# Designing a nanobody against glycolipid transfer protein

The surface this nanobody covers is built mostly from helices, with adjoining loops, and mixes hydrophobic side chains with polar and charged ones. It belongs to the glycolipid transfer protein of Aureobasidium melanogenum.

Target sequence: MAAFPPGGTFFDTLKRSFTDVPVESGKIATTQFLEACESLTTLFDVLGSTAFKPVKSDMTGNIKKIRDRQLAAPVDSETLQDLVRNELATKKHTATEGLVWLNRALDFTAQALRQNLTNSGEEVSVSFRSAYGNTLSKHHSFMIKPIFSAAMSATPYRKDFYAKLGDDQARVEKELGVWLSSLENIVKILNDFLASKEAKW

Starting nanobody: QVQLVESGGGLVQPGGSLRLSCAASGFTFKDYWMTWVRQAPGKGPEWIAVILTDGSVYRTDSTKGRFTISRDNAKNTLYLQMTSLKPEDTALYYCAKPTLTDEDYLYRGPGTQVTVSS

The two are predicted to dock like this:
């Protein structure tokens, strides 16, 4: 568990917050986005590796696909939208498909945490099961749903989860809400872009 | 790149035992849940058990007490120990890697046949 200063929170430990990802004219800066996604994956360590290591591992792999494209074509990859357009123009889709799945995982995480934040009596496992139903389940075979539901039993209790994020729960909740708002905005932009004809292959 | 290869099936009499193995490669085995699924002739696939990254196990009631899933992360191998086999256990058994947030949301091997018959 990452150390944070007295009176600080988990959000002080992030190398890149989603609040610091540049979005200019609806275009998302690739480097800062990937750093923010990497920072987000450390939250799965707090949620528990038993349930969330596969999610963290898949996200890390999708981040790598996008980063590999960026490194191979840096001028054409300054924003996520440019990266996608230029990759698909080469008739390849490895990084684009990685971004589709990365965004689905971000949407899943954002919805779960927002639901839990706004429902103080709800355990974290309930929030993640609900978010799964709203986001990932439509892309999975019917056999994965009960496996996922069973695995969510290994998530921490709400009280323990929030305590790991900081000593001052009111401050944790405020900073989580701000961070989520930025994440949700990015997910919305990506949902719209990735659904467009420009991102189809 | 993900490769799963099952072995250990065969013909066995009712009441017998078999141990199935699944050799995994092309991914970081220890970081993923692993599962066994079977498909009997004329039926859809049936989920049997999942083993999580910490060794925790969840399983279906239909094989309760007779089948044990385990993993050896050092050998990248998944196991299914089957005991007290019945004719209704006759099926193609395959291991699968559930992928939650990546392209291959259920990657599986070709399977190994288990036939329980007098």
């Amino acid at each position: 568990m990452a150390a944070f200063p007295p009176g600080g929170t988990f959000f002080d430990t992030l190398k890149r917050s989603f609040t610091d990802v540049p979005v200019e004219s609806g275009k998302i800066a690739t480097t800062q986005f990937l750093e923010a996604c990497e920072s987000l994956t450390t939250l799965f360590d707090v949620l528990g590796s038993t349930a969330f290591k596969p999610v963290k591992s898949d996200m890390t792999g999708n981040i790598k696909k996008i980063r590999d494209r960026q490194l191979a074509a840096p001028v054409d990859s300054e924003t996520l939208q440019d990266l996608v357009r230029n990759e698909l123009a080469t008739k390849k889709h490895t990084a684009t498909e990685g971004l589709v799945w990365l965004n689905r995982a971000l949407d899943f995480t954002a919805q779960a945490l927002r639901q839990n934040l706004t429902n103080s009596g709800e355990e974290v496992s309930v929030s993640f099961r609900s978010a799964y139903g709203n986001t990932l389940s439509k892309h999975h075979s019917f056999m994965i749903k009960p496996i996922f539901s069973a695995a969510m039993s290994a998530t921490p209790y709400r009280k323990d989860f929030y305590a790991k994020l900081g000593d001052d729960q009111a401050r944790v909740e405020k900073e989580l809400g701000v961070w989520l708002s930025s994440l949700e905005n990015i997910v919305k932009i990506l949902n719209d872009f990735l659904a467009s004809k420009e991102a189809k292959w | 790149q993900v490769q799963l290869v099952e072995s250990g099936g065969g013909l066995v009499q009712p009441g017998g035992s078999l141990r199935l193995s699944c050799a995994a490669s092309g991914f970081t085995f220890k970081d993923y849940w692993m599962t066994w699924v079977r498909q009997a002739p004329g039926k859809g696939p049936e989920w049997i058990a999942v083993i999580l990254t910490d060794g925790s196990v969840y399983r279906t009631d239909s094989t309760k007490g007779r089948f044990t899933i385990s993993r050896d992360n050092a050998k990248n191998t998944l196991y299914l120990q089957m005991t007290s086999l019945k004719p209704e256990d006759t099926a193609l058994y395959y291991c699968a890697k559930p992928t939650l947030t990546d392209e291959d949301y259920l990657y599986r091997g070709p399977g190994t046949q288990v036939t329980v018959s007098s």

The structures here are computed, and every outcome is inferred from them rather than measured. Numbering is sequential along each chain, not an antibody scheme. Residues are the nanobody's unless marked as the target's, and CDR1 to CDR3 are its binding loops. Each variant is made from and compared with the working design, the best so far.

## Tyr32 to Phe, Thr99 to Met, Thr101 to Glu, Asp102 to Met

What follows from removing a CDR1 hydroxyl and rearranging CDR3's polarity?

Result: The variant comes out behind in the prediction. Tyr32 and Thr101 both hydrogen-bond to target Asp58. Phe32 cannot, and Glu101, despite bonding through its backbone, brings a negative charge near that carboxylate, a plausible penalty. Both methionines only graze the target.

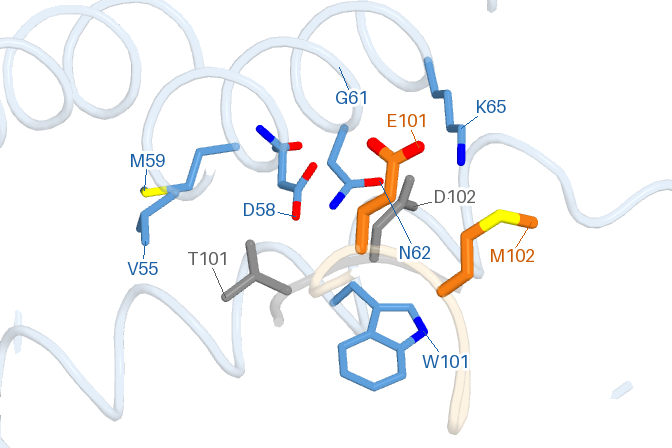
Thr101 to Glu and Asp102 to Met near target Asp58 and Trp101, with old side chains gray, new ones orange and target residues blue. Throughout, dashed lines are the polar contacts of just the one model drawn; the discussion ignores those that don't recur across predictions.

## Trp33 to Pro, Thr35 to Leu, Leu52 to Trp, Glu103 to Phe

How does redistributing bulk across the loops fare?

Result: It is predicted to weaken binding greatly, and no reliable pose emerges. Trp33 ordinarily spans target Ala51, Pro54, Ile147, Phe148 and Ala151. Proline probably cannot cover that hydrophobic patch, though any of the substitutions could contribute.

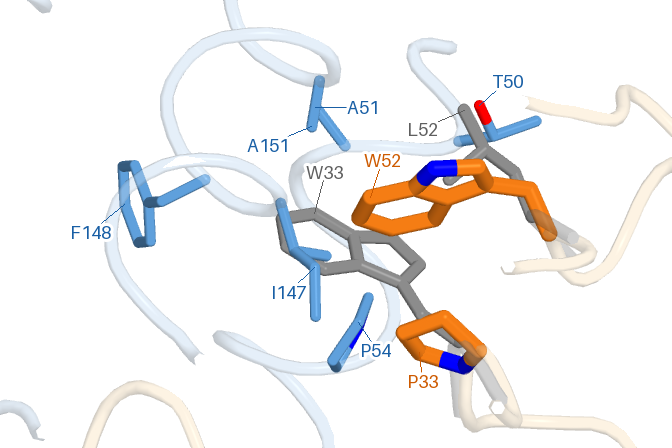
Leu52 to Trp and Trp33 to Pro, with target Thr50, Pro54 and Phe148.

## Tyr32 to Ser, Tyr105 to Leu

Do these CDR1 and CDR3 tyrosines matter?

Result: Predicted binding is about unchanged, and the working design stays. Ser32 gives up tyrosine's contacts with target Pro54, Ser57 and Asp58. Leu105 may compensate by settling against target Met143 and Ile144, whereas Tyr105 only brushes target Ser141.

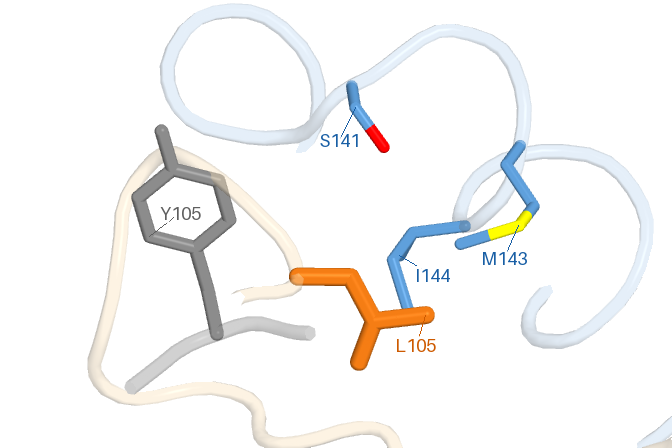
Tyr105 to Leu near target Met143 and Ile144, with the old binder overlaid on the new pose.

## Leu52 to Tyr, Leu100 to Lys

Can CDR2 and CDR3 trade leucines for more polar residues?

Result: The pair is expected to reduce affinity sharply, and the pose becomes uncertain. Leu52 rests on target Thr50 and Ala151, and Leu100 on target His140 and Phe148. Tyrosine may crowd the first site, or lysine may bury a charge in the second.

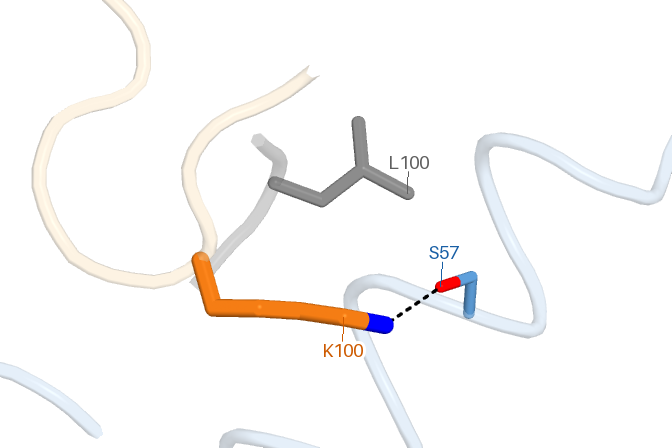
Leu100 to Lys near target Ser57, with the old binder overlaid on the new pose.

## Thr101 to Ser, Glu103 to Thr

What do smaller polar residues do in CDR3?

Result: The prediction is roughly level, so neither is kept. Ser101 exchanges threonine's hydrogen bond to target Asp58 for one to target Asn62. Thr103 engages target Trp101 and His139 through Ser141, where glutamate made little contact. Packing lost by Trp33 and Leu100 may offset this.

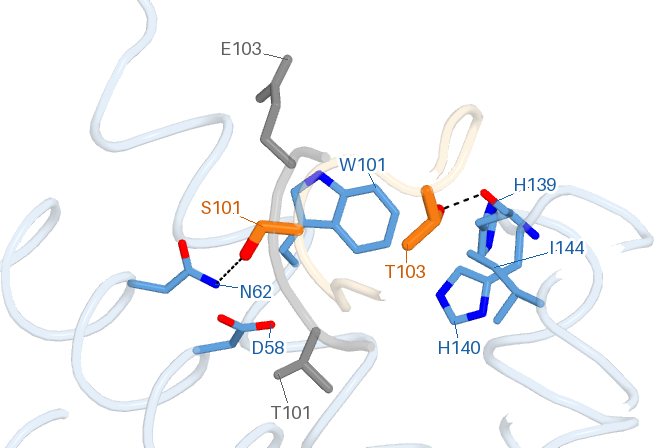
Thr101 to Ser and Glu103 to Thr near target Asn62 and His140, with the old binder overlaid on the new pose.

## Thr35 to Phe, Leu100 to His, Glu103 to Ile, Leu106 to His

How are new rings in CDR1 and CDR3 received?

Result: These substitutions are predicted to weaken binding. In a different pose, His100 leaves leucine's site at target His140 and Phe148 for target Lys65, Glu97 and Trp101. Position 106 moves from target Ile144 to Met143, and Phe35 reaches both. Losing the leucine's hydrophobic seat may outweigh the new contacts.

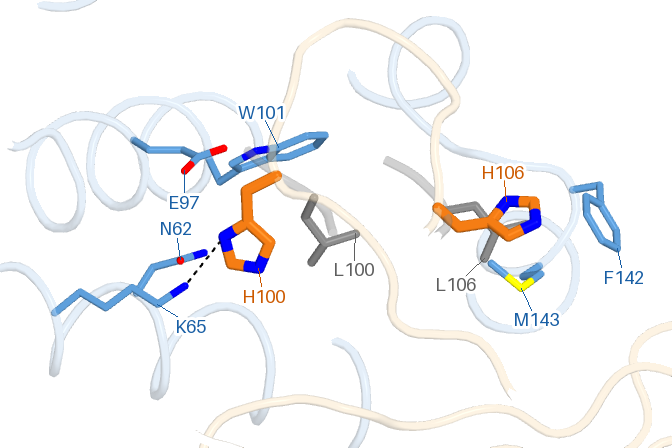
Leu100 to His and Leu106 to His near target Lys65, Trp101 and Met143, with the old binder overlaid on the new pose.

## Ser56 to Arg, Glu103 to Pro

What happens with a longer CDR2 side chain and a CDR3 proline?

Result: This variant comes out far ahead in the prediction and becomes the working design. Unlike Ser56, Arg56 reaches target Ala154 and hydrogen-bonds to the backbone of target Ser153. Pro103 lies against target Glu97 and Trp101, perhaps stiffening the loop while removing a negative charge near an acidic residue. The two contributions cannot be separated.

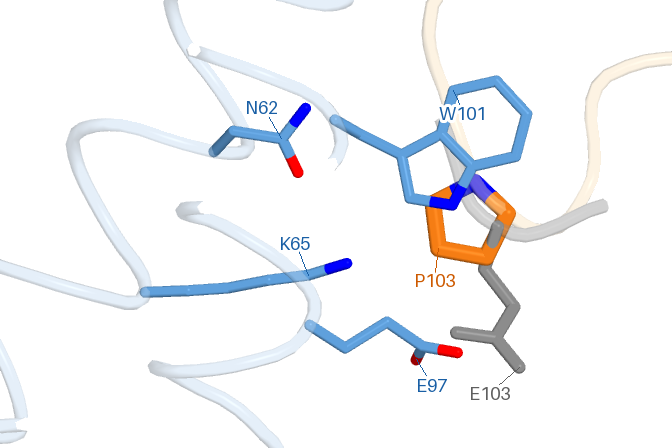
Glu103 to Pro beside target Glu97 and Trp101.

## Tyr58 to Asp, Pro98 to Ile, Thr101 to Ser, Pro103 to Ser

What if CDR2 gains an acid and CDR3 gives up its prolines?

Result: A large drop in affinity is expected. Ser103 scarcely meets target Trp101 and loses proline's contact with target Glu97. The other substituted positions still touch the target, so that lost packing or a looser loop may be responsible.

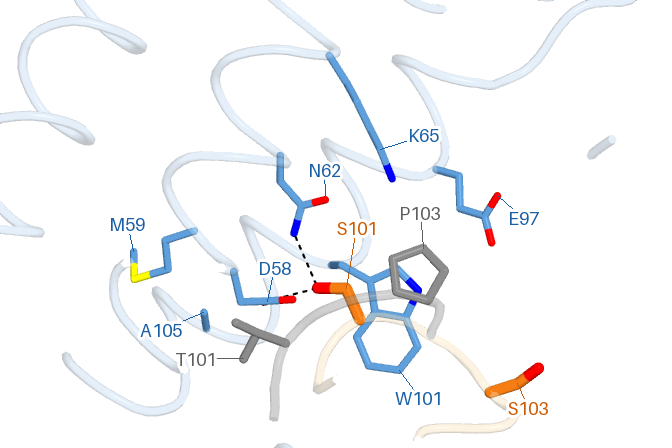
Thr101 to Ser and Pro103 to Ser, with target Asp58, Glu97 and Trp101.

## Thr99 to Tyr, Asp102 to Trp

Do aromatics suit these CDR3 positions?

Result: The variant falls far behind in the prediction. Tyr99 loses threonine's hydrogen bond to target Asp58. Trp102 removes a like charge near that residue and reaches target Gly61, Asn62 and Lys65, but Asp31 and Tyr32 lose packing. The added bulk may unseat CDR1.

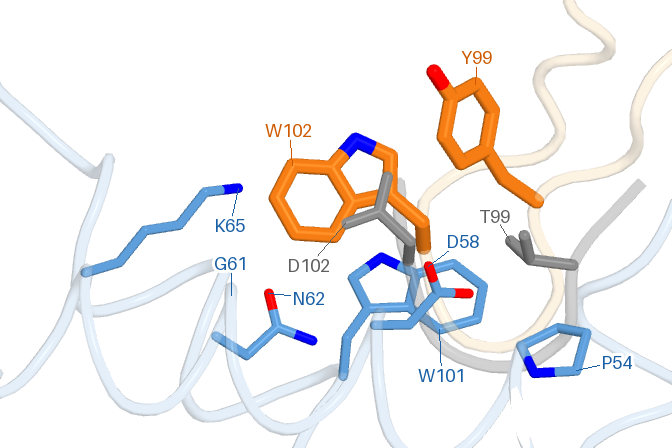
Asp102 to Trp and Thr99 to Tyr, with target Asp58, Asn62 and Lys65.

## Asp54 to Asn, Tyr105 to Ser

What comes of neutralizing a CDR2 acid and shrinking a CDR3 residue?

Result: Together they are expected to reduce affinity. Tyr105 by now lies against target Trp101, His139, His140, Ser141 and Ile144, of which serine retains only target His140. Asn54 adds a hydrogen bond to target Thr50, apparently too little to compensate.

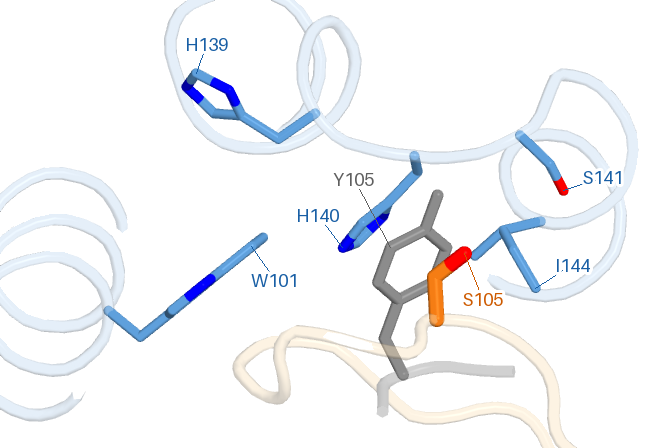
Tyr105 to Ser, with target Trp101, His140 and Ile144.

## Leu52 to Phe, Thr53 to His, Thr101 to Tyr, Pro103 to Phe

Is there room for aromatic rings in CDR2 and CDR3?

Result: Binding is predicted to weaken greatly, with no dependable pose to explain why. Thr101 had fitted against target Ala105 and Leu136 while bonding to target Asp58 and Asn62, so crowding there is one possibility.

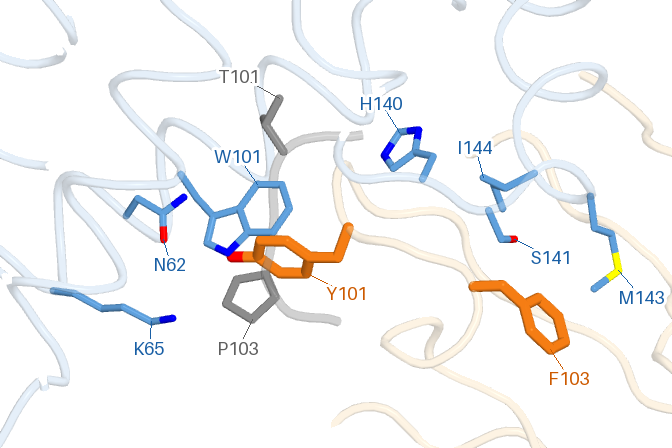
Thr101 to Tyr and Pro103 to Phe near target Asn62, Trp101 and His140, with the old binder overlaid on the new pose.

## Thr101 to Ser, Tyr105 to Leu

How do these previously tried CDR3 substitutions behave together?

Result: They are predicted to strengthen binding slightly, and both are kept. The pose shifts, and Ser101's side chain hydrogen-bonds to target Asn62 as well as Asp58. Leu105 trades tyrosine's broad contacts for target Met143 and Ile144, good partners for an aliphatic group. Each appeared earlier in a level variant, suggesting that context matters.

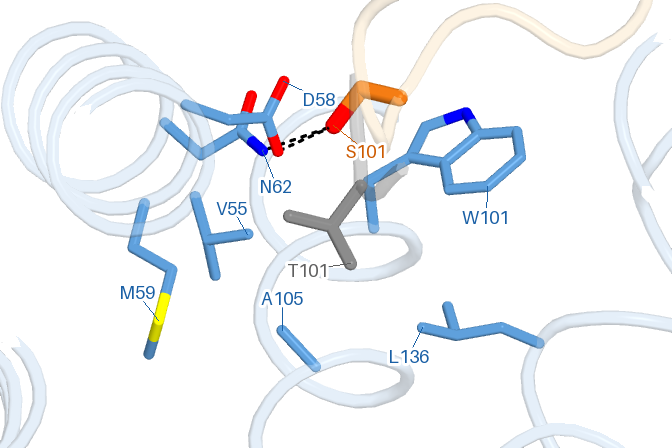
Thr101 to Ser, with target Asp58, Asn62 and Trp101.

## Thr53 to Pro, Val57 to Thr, Tyr58 to Asp, Leu100 to Val

What does remodelling CDR2 while shortening a CDR3 side chain do?

Result: The variant edges ahead in the prediction and becomes the working design. Val100 keeps most of leucine's partners, including target Val55, Leu136 and Phe148. Pro53 rests on target Thr50 in place of threonine's hydrogen bonds, Thr57 makes no steady contact, and binder Asp58 only skims target Ala150. These contacts do not explain the small gain.

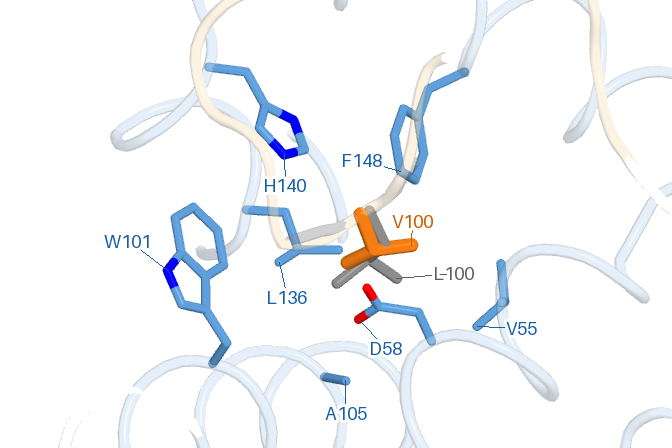
Leu100 to Val, with target Val55, Leu136 and Phe148.

## Pro53 to Leu, Asp58 to Ile, Pro98 to Met, Val100 to Arg

How do larger hydrophobic residues fare alongside a CDR3 arginine?

Result: They are expected to reduce affinity steeply, and the binder cannot be placed reliably. Arginine would bring a long, charged chain into valine's largely hydrophobic site. Although target Asp58 is nearby, this echoes the lysine variant, without isolating the cause.

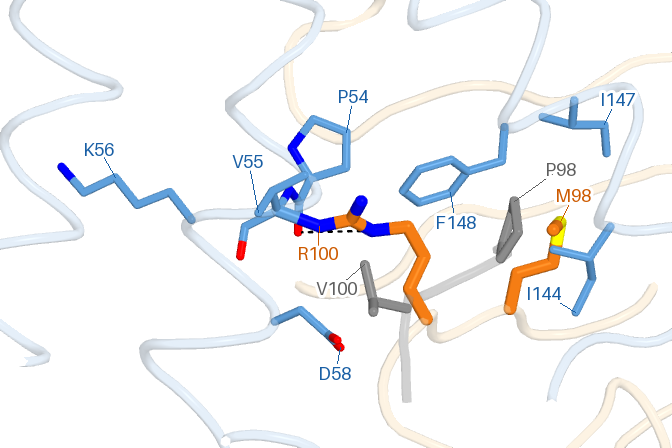
Val100 to Arg and Pro98 to Met, with target Val55, Ile147 and Phe148.

## Ser101 to Tyr, Pro103 to His

What do polar rings do in the middle of CDR3?

Result: The prediction puts this variant far behind. Tyr101 packs widely, including on target Val55, Met59 and Leu136, but lacks serine's side-chain hydrogen bonds. His103 bonds to target Glu97, while the bonds from positions 103 and 104 to target Ser141 disappear. Extra packing seems a poor replacement for this polar network.

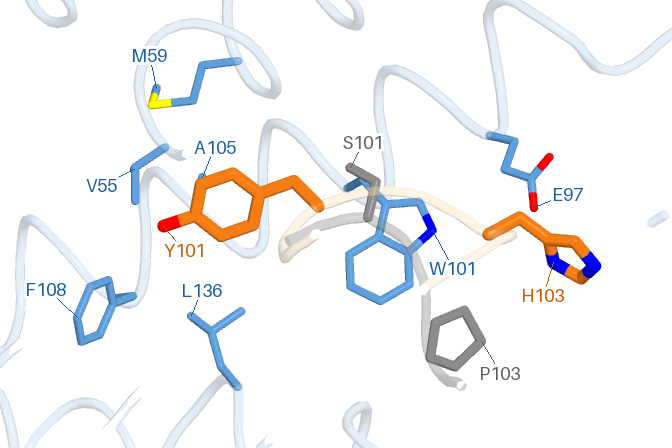
Ser101 to Tyr and Pro103 to His, with target Met59, Glu97 and Trp101.

## Trp33 to Val, Val50 to Ile, Leu52 to Tyr, Asp58 to Tyr

Can bulk move from CDR1 to CDR2?

Result: The move is predicted to weaken binding greatly. Val33 keeps target Pro54 and Ile147 but loses tryptophan's reach to target Ala51, Val55, Phe148 and Ala151. The enlarged CDR2 residues gather around target Pro146, apparently without making up the loss.

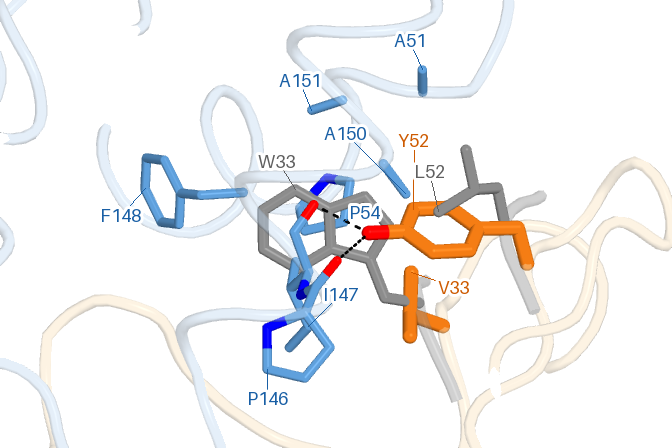
Trp33 to Val and Leu52 to Tyr, with target Pro54, Pro146 and Ile147.

## The final design and what this target wants

The best design carries Thr53 to Pro, Ser56 to Arg, Val57 to Thr, Tyr58 to Asp, Leu100 to Val, Thr101 to Ser, Glu103 to Pro and Tyr105 to Leu. It comes out far ahead of the start in the prediction, with a confidently modelled interface.

Final nanobody: QVQLVESGGGLVQPGGSLRLSCAASGFTFKDYWMTWVRQAPGKGPEWIAVILPDGRTDRTDSTKGRFTISRDNAKNTLYLQMTSLKPEDTALYYCAKPTVSDPDLLYRGPGTQVTVSS

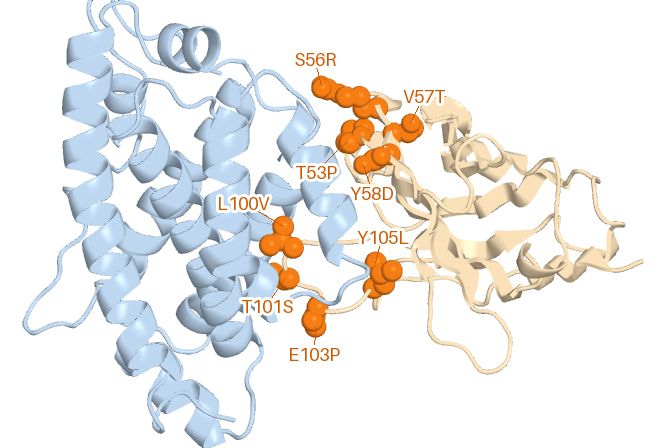
The final complex, with the target pale blue, the binder pale orange and side chains that differ from the start as orange spheres.

The predictions favor a hydrophobic core, with Trp33 spanning target Pro54 and Phe148, and valine or leucine at position 100. Val37, Pro45, Trp47, Val50, Pro98 and Leu105 together cover target Met143, Ile144 and Ile147.

Around that core, they favor a small hydroxyl residue at 101 for target Asp58 and Asn62, and Asp31 paired with target Lys53. Arg56, reaching target Ala154, and Pro103, against target Trp101, together bring the largest predicted gain.

The predictions argue against shrinking Trp33, placing aromatics at 52, putting lysine, arginine or histidine at 100, using glutamate or tyrosine at 101, and replacing Pro103. Because every variant combines substitutions, these preferences are inferred from recurring patterns.